Target, a DUF4440 domain-containing protein from Pseudomonadota: MTTQKDIMELERRFWQAMVDMDVDTAISLLDRDSVSVSGGGIHAFTPDEYKAMALAGDGRITAFEFSDERVIFPTPDVAVASYRADQSFTVGGERHDMVVYDTTTWVRKNGAWVASAHTETPRQPAS

Starting nanobody, numbered sequentially along the chain: EVQVVESGGGLVQPGGSLRLSCAASGFPPNSYIYAIGWYRQAPGNQHERVAIIKNDGSTKYPDSVKGRFTISRDNAKNTGYLQMNSLKSEDTAVYYCATVIVTAGGIINSYWGQGTQVTVSS

A model of the two together, with the target as the first chain:
């Protein structure tokens, strides 16, 4: 039986792949077609499109820590993870810290869990 | 294509004020502006960051402009502003806006405008 801890370990594996610049591990965790949502809108992508975007980026995540983790299982093969992430990243030679509130929908297909949808909401001041 | 466009530069006497604007557009649909920063460069010098504002509203200024410059942003318009008061001849420089754009999935980029000239001269 898949547990909350198991799902959050998948989430950590994706985030650790970003820290390690291990794009191949990151895309191995993606569904064939995925969607991401943020304040700027909705973007659907394939693993190859994600890889191209990741390789073109000029910043990188250098550290992260999850808290306020909650996973629900609408069915045994669907998990919705939500969490707070305190992350550090660099871009243009400068280091930044930020807090985001994220969700990831994980779906089990043929015995393997893949991420099909992701939302990211940066913490906003007083809004 | 991502574009960052500065405006509001010009000639002003010492003690005067200017307000710079930075408009950003053309982002990927699943992205947001993490930070807007203003940088300046006078001939023969390295660029200096004079203000930065993050998406959580926090700001930073170097001592050289603290109390005289105020950065703000309008997230709905993807626009940043730099209010420059009590201007000095030492503030003469080309001012550049830079944006840090976060795209979901951990993709991070910075984009720079072409710069706007500020000249403080009696």
């Amino acid at each position: 039986m898949t547990t909350q801890k198991d799902i959050m370990e998948l989430e950590r594996r994706f985030w650790q792949a970003m820290v390690d610049m291990d794009v191949d591990t990151a895309i191995s965790l993606l569904d064939r077609d995925s969607v991401s949502v943020s304040g700027g809108g909705i973007h659907a992508f394939t693993p190859d499109e994600y890889k191209a975007m990741a390789l073109a980026g000029d910043g990188r995540i250098t550290a992260f820590e999850f808290s306020d983790e909650r996973v629900i299982f609408p069915t045994p093969d669907v998990a919705v993870a939500s969490y707070r992430a305190d992350q550090s990243f660099t871009v243009g030679g400068e280091r930044h810290d930020m807090v985001v509130y994220d969700t990831t929908t994980w779906v089990r297909k043929n015995g393997a869990w893949v991420a099909s949808a992701h939302t990211e909401t940066p913490r906003q001041p007083a809004s | 294509e991502v574009q960052v466009v500065e405006s509001g530069g010009g000639l002003v006497q010492p003690g005067g004020s200017l307000r710079l604007s930075c408009a950003a557009s053309g982002f990927p649909p699943n992205s947001y502006i993490y930070a807007i920063g203003w940088y300046r460069q006078a001939p023969g010098n390295q660029h200096e960051r004079v203000a930065i504002i993050k998406n959580d509203g926090s700001t930073k200024y170097p001592d050289s402009v603290k109390g005289r410059f105020t950065i703000s942003r309008d997230n709905a318009k993807n626009t940043g502003y730099l209010q420059m008061n009590s201007l000095k001849s030492e503030d003469t420089a080309v001012y550049y806006c830079a944006t840090v754009i976060v795209t979901a999935g951990g993709i991070i980029n910075s984009y720079w405008g072409q710069g706007t000239q500020v000249t403080v001269s009696s």

All structures and binding changes described here are computed predictions, not measurements.

Round 1 mutates the binder from Y to F at position 34 in CDR1 and G to Y at position 106 in CDR3. Y34 lies against target F89, H96 and M98 and hydrogen-bonds to the D97 backbone, while G106 grazes target M18 and I61. The pair is predicted to be roughly affinity-neutral, so the starting design remains the parent. F34 keeps the packing without the hydrogen bond, and Y106 meets target F45 and Y50. CDR1 loses bonds to target S38 and G40, so gains and losses may cancel.

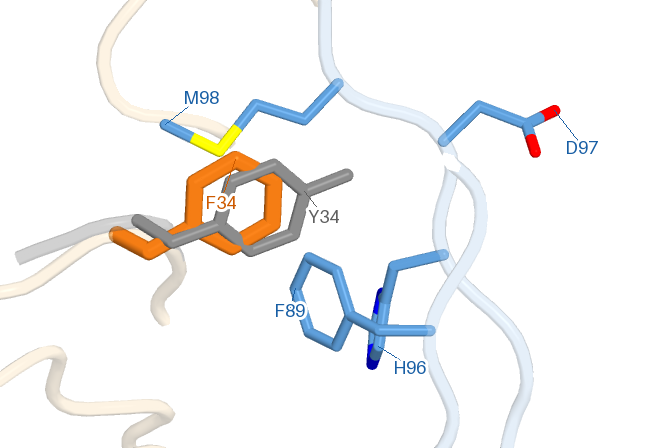
Y to F at position 34, with the old side chain gray, the new one orange, and target F89, H96, D97 and M98 blue. These views use one predicted model apiece and draw its polar contacts as dashes; the text follows the consensus of the predictions, so the two can differ.

Round 2 tries G to K at position 106 and I to L at position 107. The glycine makes little contact, whereas I107 rests on target Y50, M53 and A54. In the prediction, the pair seems to diminish affinity, and it is dropped. No reliable pose emerges, so contacts cannot explain the loss.

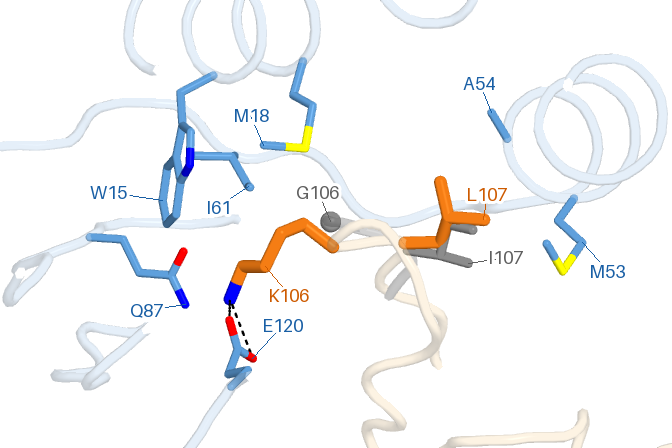
G to K at position 106 and I to L at position 107, near target M18, M53, A54 and I61.

Round 3 makes I to T at position 108. I108 sits against target G59, F89 and V91, and its backbone pairs with those of D58 and G59. The call is that predicted binding is sharply down, and the parent stays. The new pose is uncertain, but a smaller, polar threonine probably suits this hydrophobic patch poorly.

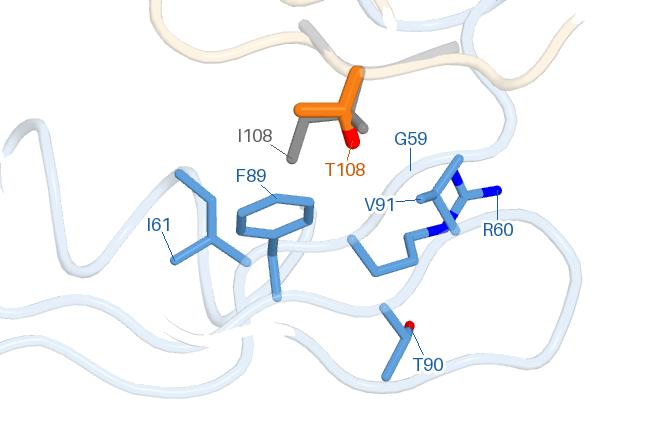
I to T at position 108, with target G59, F89 and V91.

Round 4 combines N to R at position 55 in CDR2 with G to N at position 106. N55 only brushes target M98, P122 and P125, as G106 does target M18 and I61. These mutations are expected to weaken binding, and neither is kept. R55 reaches target P122 and N106 fits against target W15, M18 and I61, while binder S31 loses a bond to target S38. Placing polar groups on nonpolar surfaces may cost more than the added contact returns.

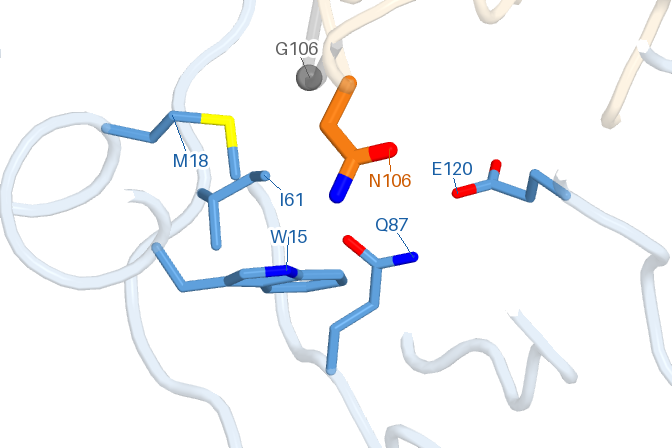
G to N at position 106, beside target W15, M18 and I61.

Round 5 changes A to L at position 104 in CDR3, where the alanine scarcely reaches target S36. The mutation is predicted to be affinity-enhancing and enters the parent. L104 nestles against target H43, F45 and M53. Covering this largely hydrophobic surface likely accounts for the gain, though CDR1's hydrogen bonds also rearrange.

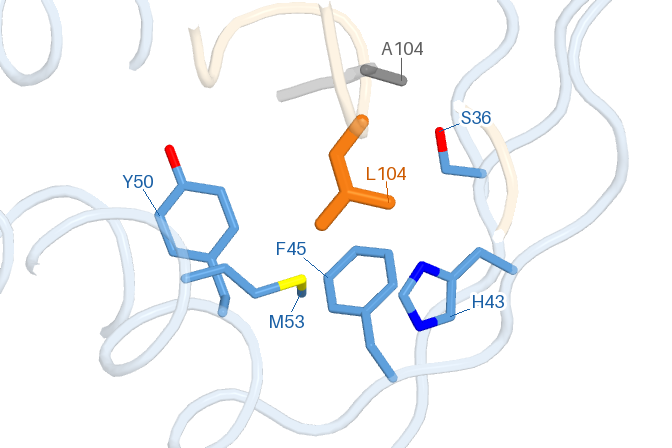
A to L at position 104, with target H43, F45 and M53.

Round 6 tests S to Q at position 31 and L to W at position 104. S31 skims target G40, and L104 covers target H43, F45 and M53. The pair seems to diminish modelled affinity greatly and is set aside. Q31 makes little contact, while W104 adds target S36 and Y50, and binder P29 and N30 lose some contacts. Tryptophan may crowd CDR1, although the glutamine could share the blame.

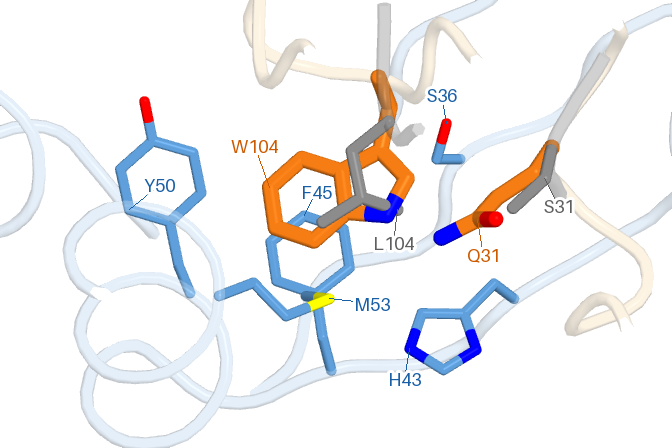
L to W at position 104 and S to Q at position 31, with target S36, H43, F45 and Y50.

Round 7 makes N to I at position 55, where the asparagine lightly touches target M98 and P122. Here the call is that predicted binding is up, and the mutation is carried forward. I55 settles on target P122, whose nonpolar ring plausibly prefers an aliphatic neighbor to an amide.

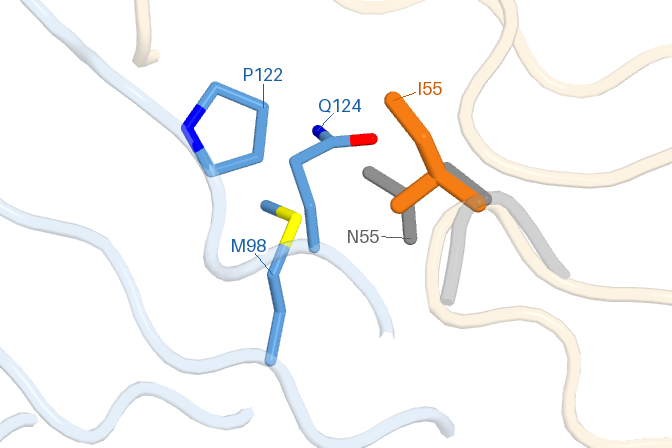
N to I at position 55, near target M98 and P122.

Round 8 pairs V to I at position 100 with S to Q at position 110, both in CDR3. V100 contacts target F89 and V91, and the S110 backbone bonds to target D58. Together they are expected to strengthen binding, and both join the parent. Those contacts persist, while I100 adds target H96 and Q110 adds target V91. Fuller coverage of this patch probably helps, but neither mutation can be credited alone.

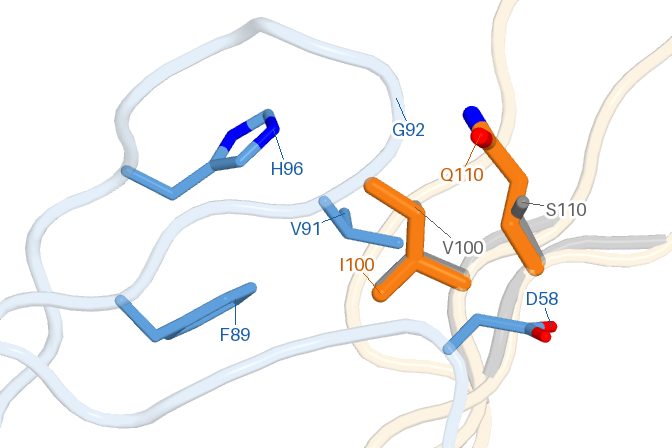
V to I at position 100 and S to Q at position 110, with target D58, F89, V91 and H96.

Round 9 tries N to L at position 30 and L to T at position 104. N30 hydrogen-bonds to target S36, S38 and G40 and lies along their neighbors, while L104 covers target H43, F45 and M53. The pair is predicted to be strongly affinity-reducing, so the parent stands. L30 touches target S36 and H43 without those bonds, and T104 leaves the hydrophobic patch for target S36 and H118. Either change could be responsible.

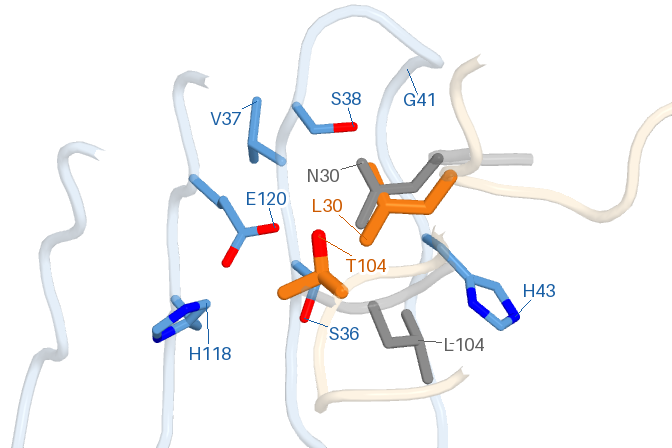
N to L at position 30 and L to T at position 104, with target S36, S38, H43 and H118.

Round 10 combines Y to F at position 34 with G to R at position 105. Y34 still contacts target F89, H96, M98 and the D97 backbone, and G105 just grazes target E120. The pair seems to enhance computed affinity, giving a new parent. F34 retains the ring packing. R105 forms a salt bridge with target E11, lies along F14, Y50 and H118, and hydrogen-bonds to H118 and, through its own backbone, Y50. Arginine plausibly suits this aromatic site with its acidic partner, though its effect is not isolated.

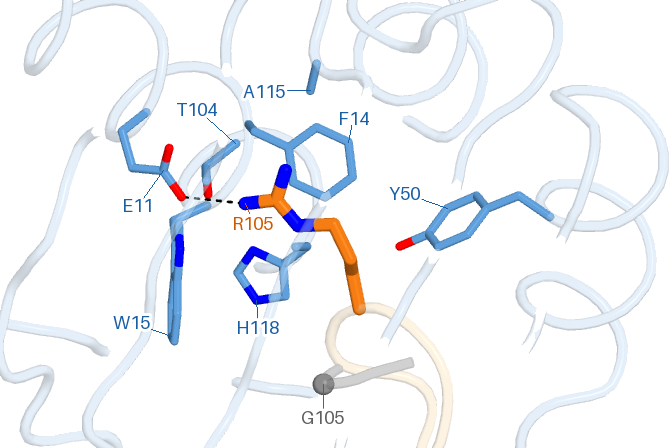
G to R at position 105, among target E11, F14, Y50 and H118.

Round 11 makes I to Y at position 55 and I to V at position 100. I55 rests on target P122, and I100 on target F89, V91 and H96. These mutations are predicted to weaken binding and are dropped. Y55 adds target M98, but V100 loses target H96, and binder K54 loses its bond to the target's D97 backbone. Thinner packing or a disturbed CDR2 could explain the result.

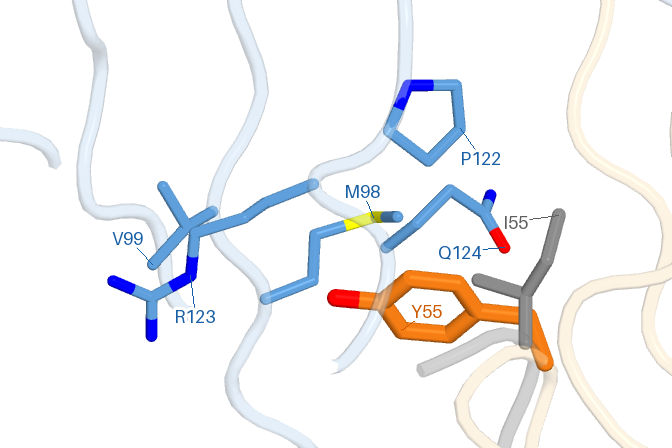
I to Y at position 55, beside target M98 and P122.

Round 12 changes N to G at position 30. In this parent, N30 hydrogen-bonds to target S36, H43 and S38 and touches I42. The mutation is modelled as about affinity-neutral, leaving the parent unchanged. The G30 backbone keeps the bond to target S38 and adds one to G40, suggesting that backbone contacts can make up for the missing side chain.

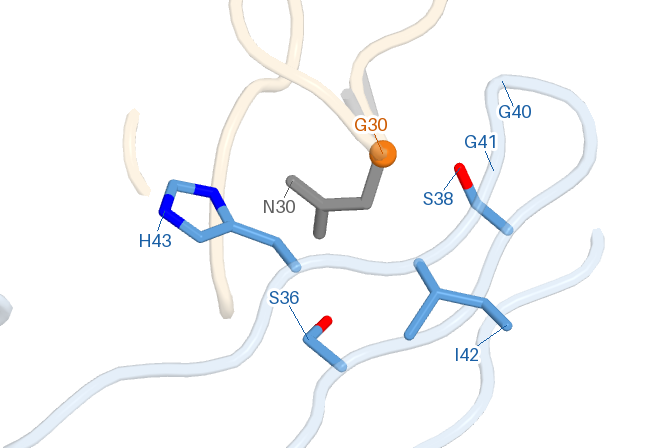
N to G at position 30, with target S36, S38, G40 and H43.

Round 13 tests I to W at position 100 and N to T at position 109. I100 spans target F89, V91 and H96, while N109 leans on target D58 and bonds to its backbone. The pair seems to diminish predicted affinity severely and is not kept. W100 retains only target V91, and T109 hardly reaches target G57 and D58. An ill-fitting ring and the lost hydrogen bond may both contribute.

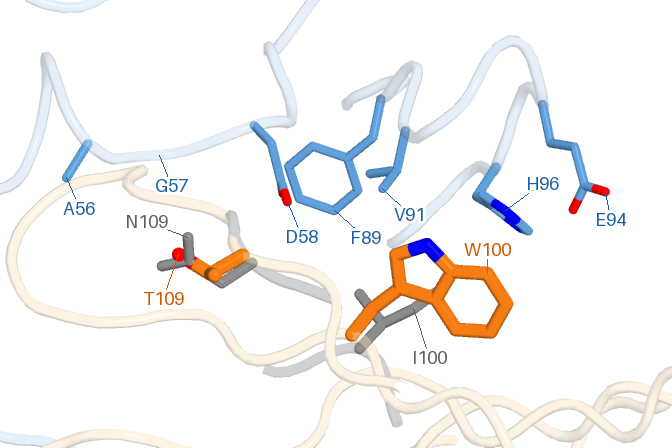
I to W at position 100 and N to T at position 109, with target D58, F89, V91 and H96.

Round 14 makes Q to K at position 110, where the glutamine touches target V91 and its backbone bonds to target D58. The call is that predicted binding is essentially flat, so Q110 stays. K110 keeps both contacts and adds a salt bridge to target E94. That acid already pairs with binder R49, which may limit the value of another positive charge.

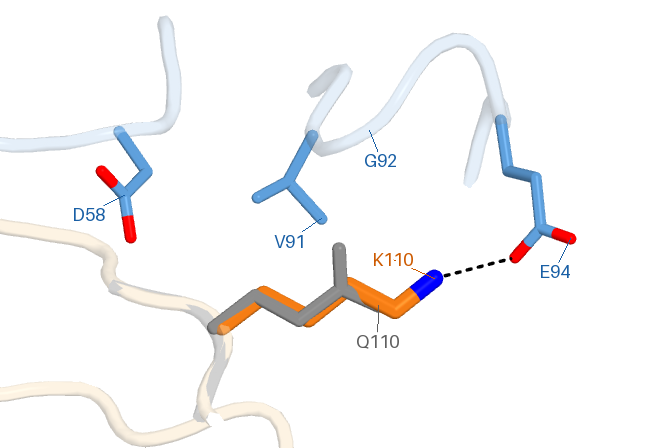
Q to K at position 110, near target D58, V91 and E94.

Round 15 combines P to V at position 29 with I to T at position 108. P29 rests on target H43 and pairs with the G41 backbone, while I108 contacts target D58, G59, F89 and V91. The mutations are expected to weaken binding, and the parent is retained. V29 makes only glancing contact, and binder N30 lets go of target S36. T108 keeps its backbone bonds but packs only against target F89. Both sites probably loosen, consistent with round 3 for position 108.

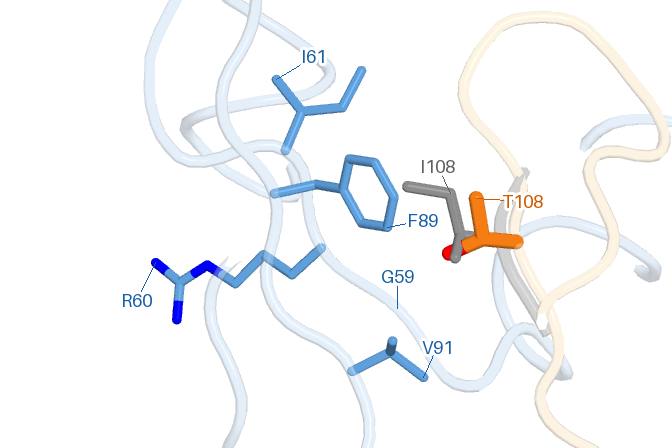
I to T at position 108, beside target G59, I61, F89 and V91.

The best design overall is the parent from round 10, predicted to bind far better than the start. It carries the new residues F34, I55, I100, L104, R105 and Q110.

Final sequence: EVQVVESGGGLVQPGGSLRLSCAASGFPPNSYIFAIGWYRQAPGNQHERVAIIKIDGSTKYPDSVKGRFTISRDNAKNTGYLQMNSLKSEDTAVYYCATIIVTLRGIINQYWGQGTQVTVSS

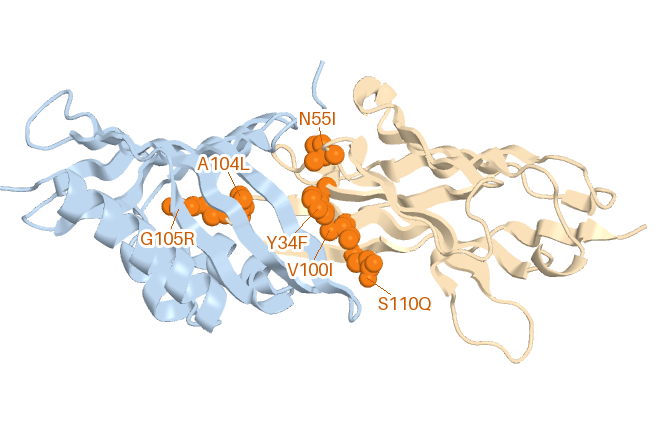
The final complex, with the target pale blue, the binder pale orange and side chains that differ from the start as orange spheres.

The predictions favor a binder that covers this target's hydrophobic patches with medium-sized aliphatic side chains: L104 on target H43, F45 and M53, I55 on target P122, and I108 on target F89 and V91. Single mutations support each of these. Paired mutations support isoleucine at binder position 100 with glutamine at 110, where lysine also serves, and arginine at 105, reaching target E11, with phenylalanine at 34. The favored designs also retain binder P29, I107 and N109, along with backbone bonds from CDR3 to target D58 and G59.

The predictions disfavor threonine at binder position 108. They also caution against large aromatics at 55, 100 and 104, threonine at 104, and lysine or asparagine at 106, although each appears only alongside another mutation. Extra contacts do not reliably raise predicted affinity, and a snug fit that preserves neighboring interactions appears to matter more.